Substitutions in a nanobody against a zinc ribbon domain protein

The target is a protein from Bacillales annotated as containing a viral late gene transcription factor 3 zinc ribbon domain, and the sequence used may be just one domain of it. The site combines strands bearing aromatic and acidic side chains with neighbouring, largely polar loops. None of the binders here has been made or assayed, so all structures and binding effects are predictions.

Target sequence: MKIVQVDDKVKIGDFEFYGHIAQKQWCSNCKANLVYYEEFDAYFCPECNEWTESKCSDPNCKYCPNRPYKPF

Starting nanobody: QVQLVETGGGLVQAGGSLRLSCAASGRTSSIRSMAWFRQAPGTEREFVALIRRSGRTDYADSVKGRFVISRDNDKNMAYLQMNSLKSEDTAIYYCGAALLALAPGYYYLEEFYYWGQGTQVTVSS

The two are predicted to dock like this:
Amino acid sequence: MKIVQVDDKVKIGDFEFYGHIAQKQWCSNCKANLVYYEEFDAYFCPECNEWTESKCSDPNCKYCPNRPYKPF
Amino acid sequence: QVQLVETGGGLVQAGGSLRLSCAASGRTSSIRSMAWFRQAPGTEREFVALIRRSGRTDYADSVKGRFVISRDNDKNMAYLQMNSLKSEDTAIYYCGAALLALAPGYYYLEEFYYWGQGTQVTVSS
Repeated sequence: MKIVQVDDKVKIGDFEFYGHIAQKQWCSNCKANLVYYEEFDAYFCPECNEWTESKCSDPNCKYCPNRPYKPF
Repeated sequence: QVQLVETGGGLVQAGGSLRLSCAASGRTSSIRSMAWFRQAPGTEREFVALIRRSGRTDYADSVKGRFVISRDNDKNMAYLQMNSLKSEDTAIYYCGAALLALAPGYYYLEEFYYWGQGTQVTVSS
């Protein structure tokens, strides 16, 4: 799977979003670099296609209620 | 370039409260996280609290329930409300700024490129 970052956008195949690839943060399961998805204010593992942060408990949060079950 | 200036430190009795402020200036649009660290004499600088630009927060276990970090993005300010202070909270408190949101467990000092000069908090018994 090719993952590239140009400026503040990340591209995974045809999927493109604002975020960054974290060079010093890794998935505990597969050791892939974590990727930050700015729209949902959360890191995920692109190999596992799983979020690595739980949703916050703030009922007024504008990020977590809209976060899909899988990143892509 | 970003400059950080901490204010609000001082002497307070145990059980008391203080509110620290951190003013950021310069190219502040690149900052994605602001955090408070503290350092007591003879110890390493330790994480206290972090707030992302989004408003999401995280805390060291030793301060959870007593300290509240907040942020005013329009004013480029971060605040640390410290309640129920204990003598073990005595330290120099430093404001740091990072260019990444930083995942839990990755609040290493190397991720914070900008630091203030610190403000002393002294808690007397």

Numbering is sequential along each chain and follows no antibody scheme. The starting binder uses two loops. In CDR2, R52, S54 and R56 gather around the target's acidic D41 and E53. In CDR3, the stretch from L100 to Y106 lies against target H20, K24, Q25, W26, Y36, Y43 and E53. Each candidate is made from, and compared with, the best design so far, called the baseline. All substitutions are in the binder.

E111D shortens a CDR3 glutamate that only grazes target K24. Predicted affinity is essentially unchanged, and the baseline stays. The aspartate has no lasting contact, and polar interactions elsewhere rearrange without net benefit, which suggests that the acid's reach toward K24 matters little.

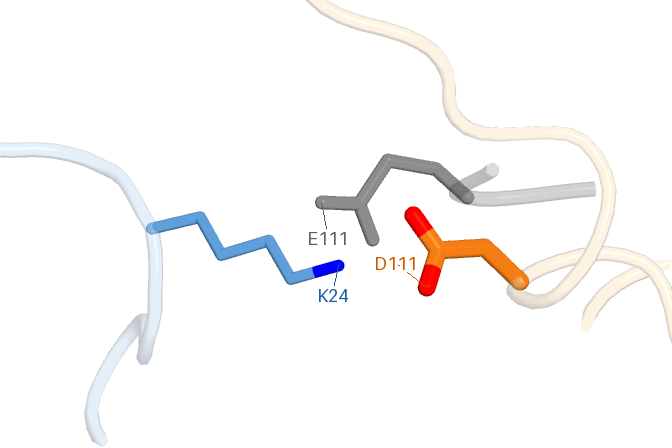
E111D beside target K24, with the old side chain in gray, the new one in orange and the target in blue. Here and below, any dashes link polar atoms that lie close in one sampled model; the text counts only contacts that most of the models share.

A101V enlarges a CDR3 alanine that rests against target Y36. This candidate is expected to be a stronger binder and becomes the baseline. Valine keeps the Y36 contact, and the backbone hydrogen bond to target Y43 passes from binder L102 to V101. A branched, nonpolar side chain probably fits this aromatic surface more snugly than a lone methyl group.

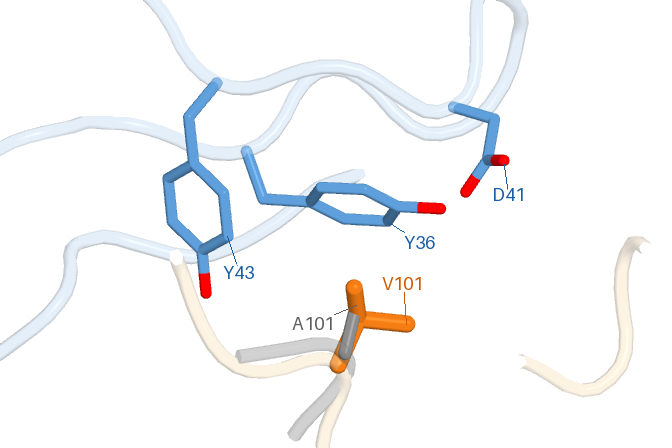
A101V with target Y36, D41 and Y43.

R56S replaces a CDR2 arginine that forms a salt bridge with target E53 and a hydrogen bond to the backbone of target S54, while lying near the like charge of target R67. Predicted affinity is much lower. The candidate cannot be placed reliably on the target. Serine has neither the length nor the charge to pair with E53, and that loss apparently outweighs any relief from repulsion.

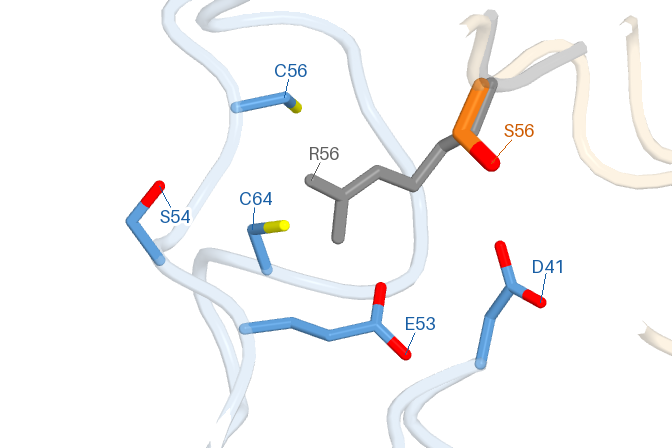
R56S, overlaid on the baseline pose, with target D41, E53, S54, C56 and C64.

L100Q/L102I changes two CDR3 leucines: L100 leans on target H20, and L102 only brushes target Q25 and Y43. The pair gives higher predicted affinity, and both substitutions are carried forward. Q100 stays against H20 and adds a hydrogen bond to it, as does the backbone of binder V101. I102 remains peripheral, and binder A103 and Y106 give up some contact with the target. An amide plausibly suits the histidine, but this candidate cannot divide the credit between the substitutions.

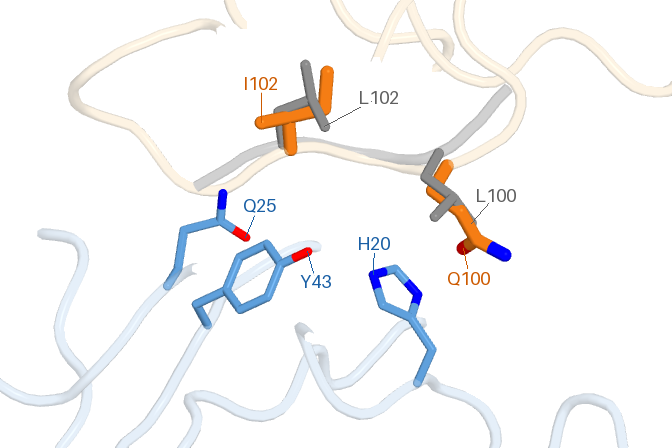
L100Q/L102I with target H20, Q25 and Y43.

R56S/A103G removes the arginine paired with target E53 along with a CDR3 methyl group that sits against target Q25 and Y43. The result is expected to be a much weaker binder, and no dependable binding mode emerges. R56S alone is already enough to do this, so glycine's own effect is unknown.

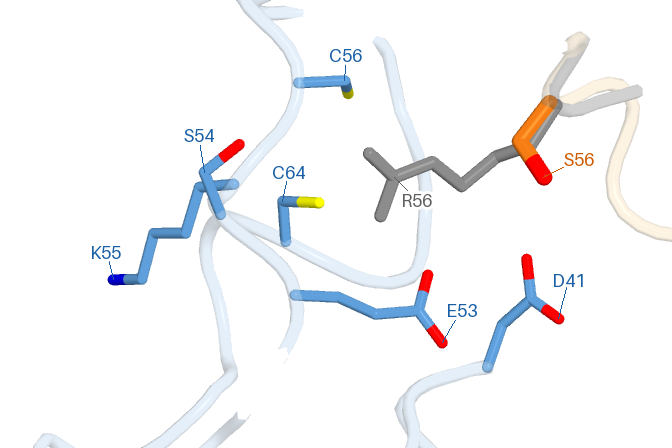
R56S from this candidate, overlaid on the baseline pose, with target D41, E53, S54, K55, C56 and C64.

D58N neutralizes a CDR2 aspartate with no persistent target contact. Predicted affinity is lower. The asparagine also stays clear of the target, while binder V101 loses its backbone hydrogen bond to target H20 and binder Y106 gains contacts with target Q25 and W26. These distant shifts do not clearly explain the result.

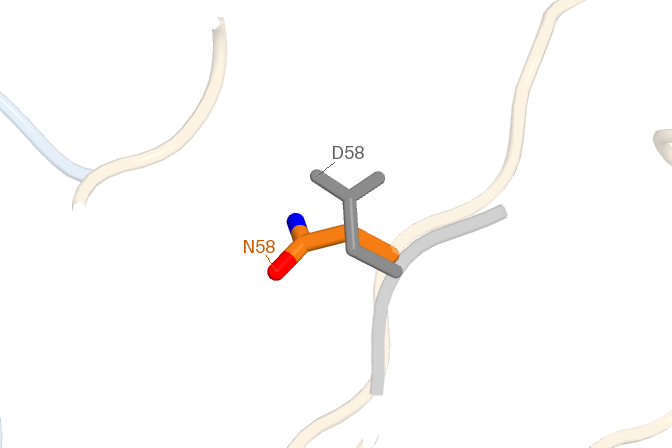
D58N, with no target residue near enough to be drawn.

E111Q exchanges the glutamate, now skimming target K24 and Q25, for its neutral amide. The candidate is expected to be a stronger binder and takes over as the baseline. Q111 hydrogen bonds to the K24 backbone, binder Q100 picks up hydrogen bonds to target Q25 and the backbone of target Q23, and binder V101 settles against target H20. Glutamine can donate a hydrogen bond to a backbone carbonyl, which may be why it helps where glutamate and aspartate contribute little.

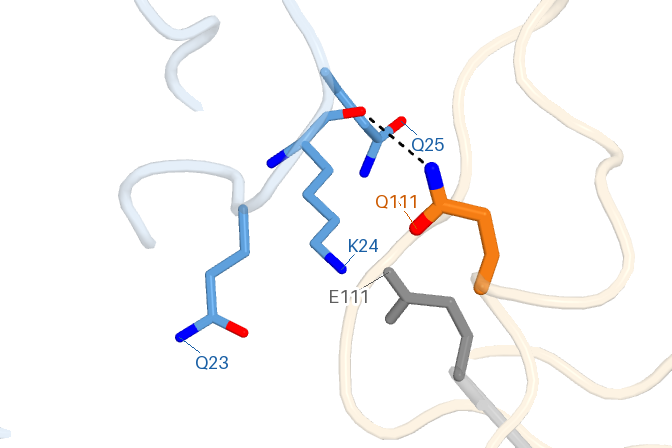
E111Q with target Q23, K24 and Q25.

V101F/I102S alters the marginal I102 and a valine that now nestles among target H20, Y36 and Y43, its backbone bonded to target Q25 and Y43. Predicted affinity is far lower, and the model finds no convincing placement. Phenylalanine may be too large for the space, or serine may change the loop's shape; the two effects cannot be separated.

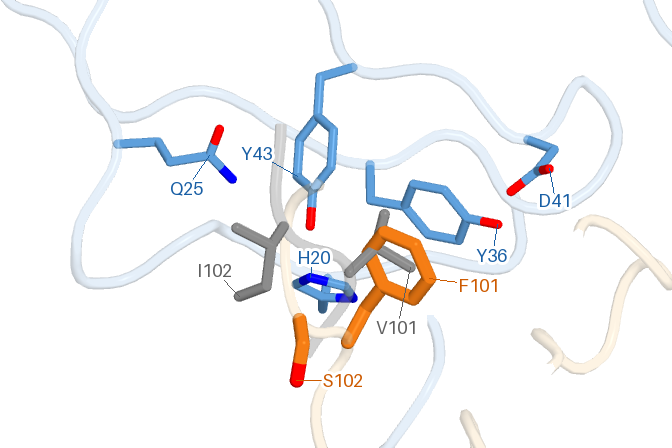
V101F/I102S with target H20, Q25, Y36, D41 and Y43.

Y106R replaces a CDR3 tyrosine that lies along target K24, Q25 and W26 and hydrogen bonds to the W26 backbone. This is expected to be a much weaker binder. The arginine holds no stable contact, and binder Q100 and V101 lose their hydrogen bonds to the same target loop. The ring seems to provide a broad, flat support that a flexible, charged chain cannot.

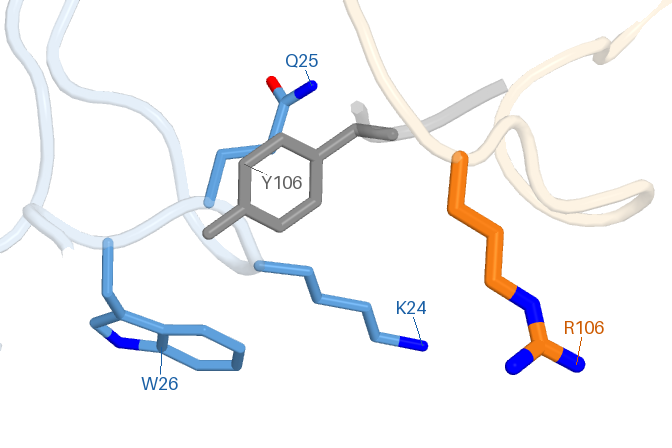
Y106R with target K24, Q25 and W26.

I102L restores the original leucine at a position that is only just in reach of target Q25 and Y43. Predicted affinity is lower. Leucine touches the same residues just as lightly, but binder Q100 loses its hydrogen bonds to target Q23 and Q25. Isoleucine therefore has value of its own in this baseline, perhaps because branching next to the backbone shapes CDR3.

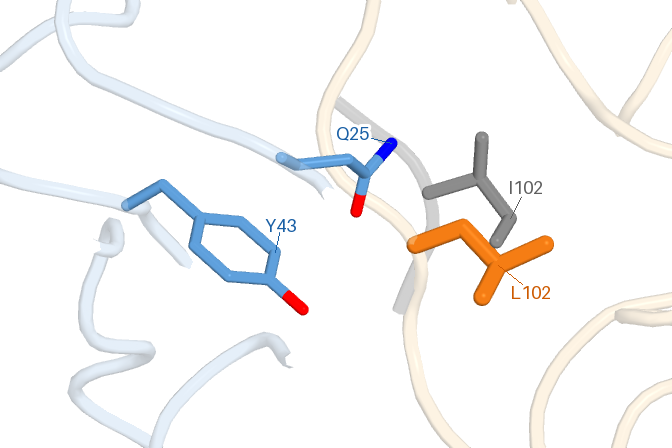
I102L with target Q25 and Y43.

Y106N puts a short amide in place of the ring that covers target K24, Q25 and W26. Much lower predicted affinity follows. Asparagine scarcely reaches Q25, and the hydrogen bonds from binder Q100 and V101 to this loop again disappear. With a neutral replacement faring as poorly as arginine, loss of the tyrosine itself is the likelier cause in both cases.

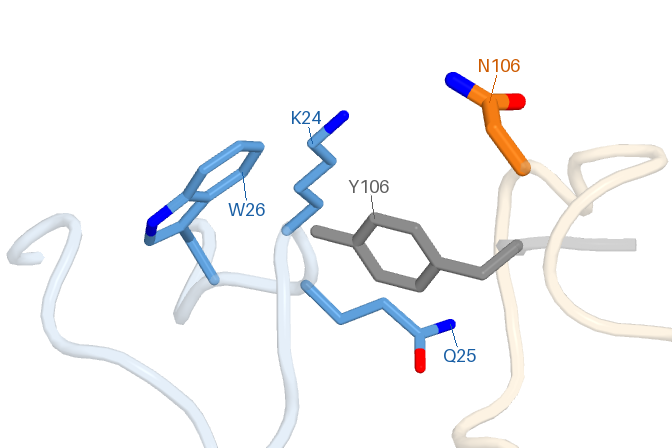
Y106N with target K24, Q25 and W26.

A103N changes an alanine that sits against target Y43 and hydrogen bonds through its backbone to target Q25. The candidate is expected to be a far weaker binder. Asparagine still meets Y43 and bonds to Q25 through its side chain instead, but binder Q100 loses its bonds to target Q23 and Q25, and binder V101 leaves target H20. The larger polar group probably displaces the loop.

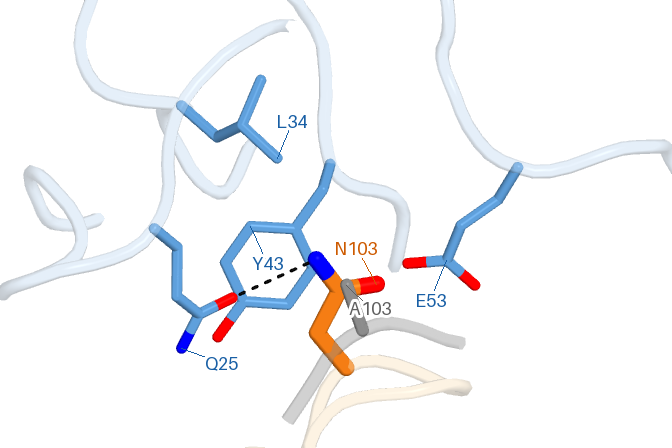
A103N with target Q25, L34, Y43 and E53.

A103T puts a branched, hydroxyl-bearing side chain at the same spot between target Q25 and Y43. Here too, predicted affinity is much lower. Threonine hydrogen bonds to Q25, but the backbone bond and Y43 packing are gone, and binder Y106 loses its hold on target Q25 and W26. A side-chain hydrogen bond at this position appears to cost more than it returns.

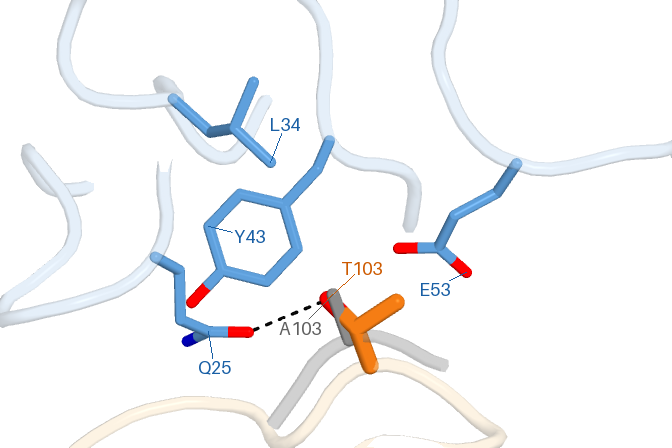
A103T with target Q25, L34, Y43 and E53.

I102Q makes the residue at the fringe of target Q25 and Y43 polar. It is expected to be a weaker binder. Glutamine's own contacts are as faint as isoleucine's, yet binder Q100 loses its bonds to target Q23 and Q25, and binder V101 comes away from target H20. Like leucine, glutamine has no branch next to the backbone, which fits an indirect, loop-shaping role for isoleucine.

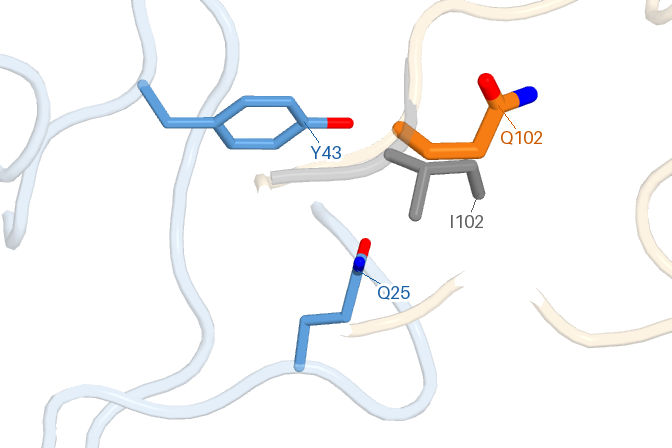
I102Q with target Q25 and Y43.

Q100I/Q111E replaces two glutamines. Q100 lies against target H20 and Q23 and bonds to Q25 and the Q23 backbone, while Q111 bonds to the target's K24 backbone. Predicted affinity is far lower. Both new side chains make only glancing contact, and binder Y106 no longer rests on target W26. Losing the amides probably loosens the grip on this loop, though isoleucine's share is not isolated.

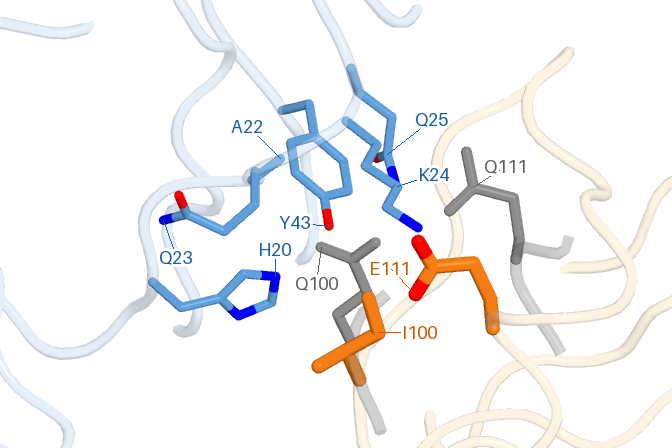
Q100I/Q111E with target H20, A22, Q23, K24, Q25 and Y43.

A103L adds nonpolar bulk to the alanine that contacts target Q25 and Y43. The candidate is expected to be a weaker binder, though by less than with asparagine or threonine. Leucine preserves the backbone bond and Y43 packing and also reaches target E53, but binder Q100 loses its bond to Q25, and binder Q111 its bond to target K24. The position seems to tolerate bulk better than polarity, while preferring neither.

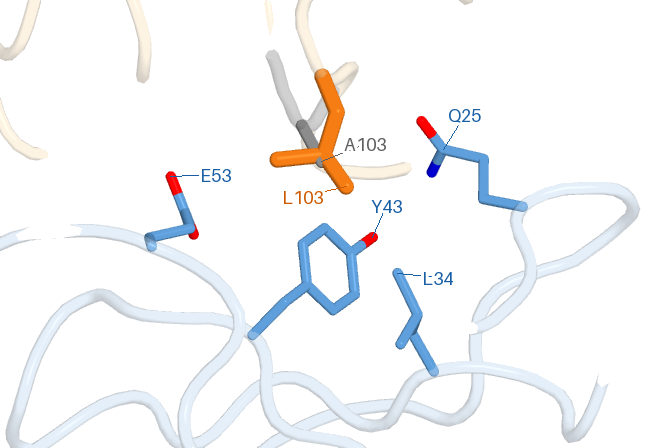
A103L with target Q25, L34, Y43 and E53.

R52Q/S54N changes two CDR2 residues. R52 forms salt bridges with target D41 and E53 and bonds to the D41 backbone, and binder S54 hydrogen bonds to D41 while touching target Y63. Predicted affinity is much lower, with no trustworthy arrangement of the complex. Removing a positive charge from the acidic patch is a likely cause, although the larger asparagine may contribute.

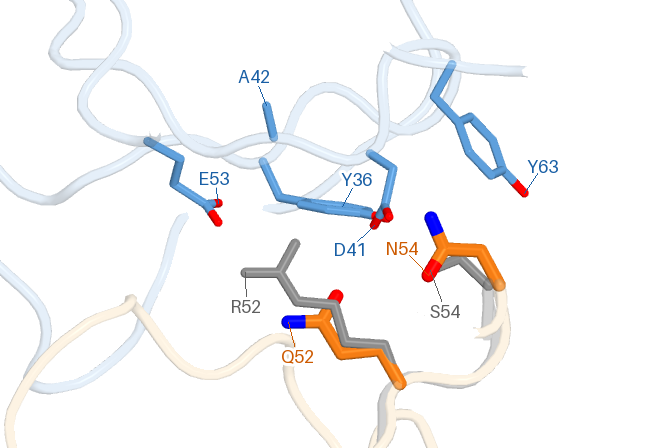
R52Q/S54N, overlaid on the baseline pose, with target Y36, D41, A42, E53 and Y63.

P104T/Y106R replaces a CDR3 proline lying against target E53 and the tyrosine spanning target K24 to W26. This candidate is expected to be a much weaker binder. T104 hydrogen bonds to E53 through its side chain and backbone, but binder R56 loses its salt bridge there, and R106 again finds no lasting partner. Y106R alone causes a large predicted loss, so all that can be said of threonine is that it does not make up for it.

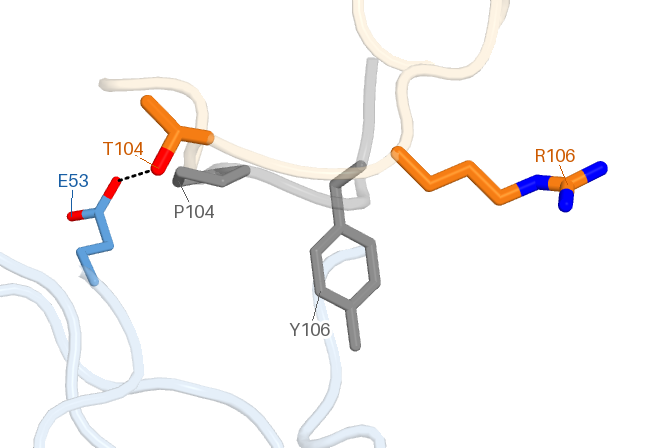
P104T/Y106R near target E53, with the baseline binder overlaid on the candidate's pose.

The best design overall carries L100Q/A101V/L102I/E111Q. It is expected to be a much stronger binder than the starting nanobody, and confidence in its modelled interface is moderate.

Final nanobody: QVQLVETGGGLVQAGGSLRLSCAASGRTSSIRSMAWFRQAPGTEREFVALIRRSGRTDYADSVKGRFVISRDNDKNMAYLQMNSLKSEDTAIYYCGAALQVIAPGYYYLEQFYYWGQGTQVTVSS

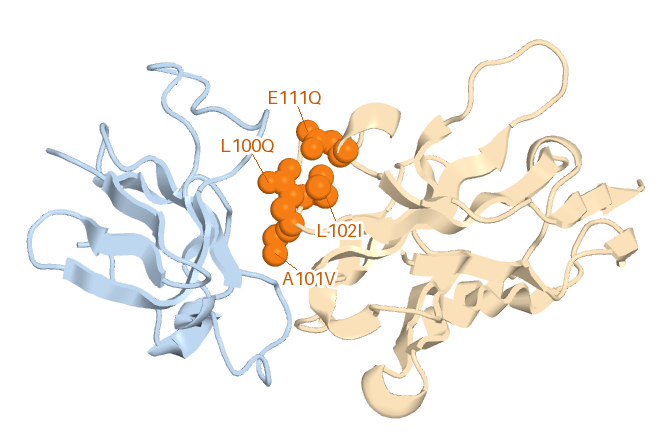
The final complex, with the target in pale blue, the binder in pale orange and the side chains that differ from the start as orange spheres.

The predictions favor a binder that meets three parts of this target. At the acidic patch of D41 and E53, they favor long, positive side chains at binder positions 52 and 56, with the clearest evidence for R56. Binder S54 and P104 sit alongside, though neither is varied alone. At the aromatic surface of target H20, Y36 and Y43, they favor compact nonpolar residues, valine at 101 and alanine at 103, with the binder's backbone supplying hydrogen bonds. Along the target loop from Q23 to W26, they favor a tyrosine ring at 106 and neutral amides at 100 and 111. Isoleucine at 102 and aspartate at 58 are worth keeping despite little or no direct contact.

The changes to avoid, by these predictions, are stripping positive charge from CDR2, trading Y106 for a nonaromatic polar residue, and putting a larger or, especially, a polar side chain at 103. A new hydrogen bond is not enough when it comes at the expense of the surrounding CDR3 contacts.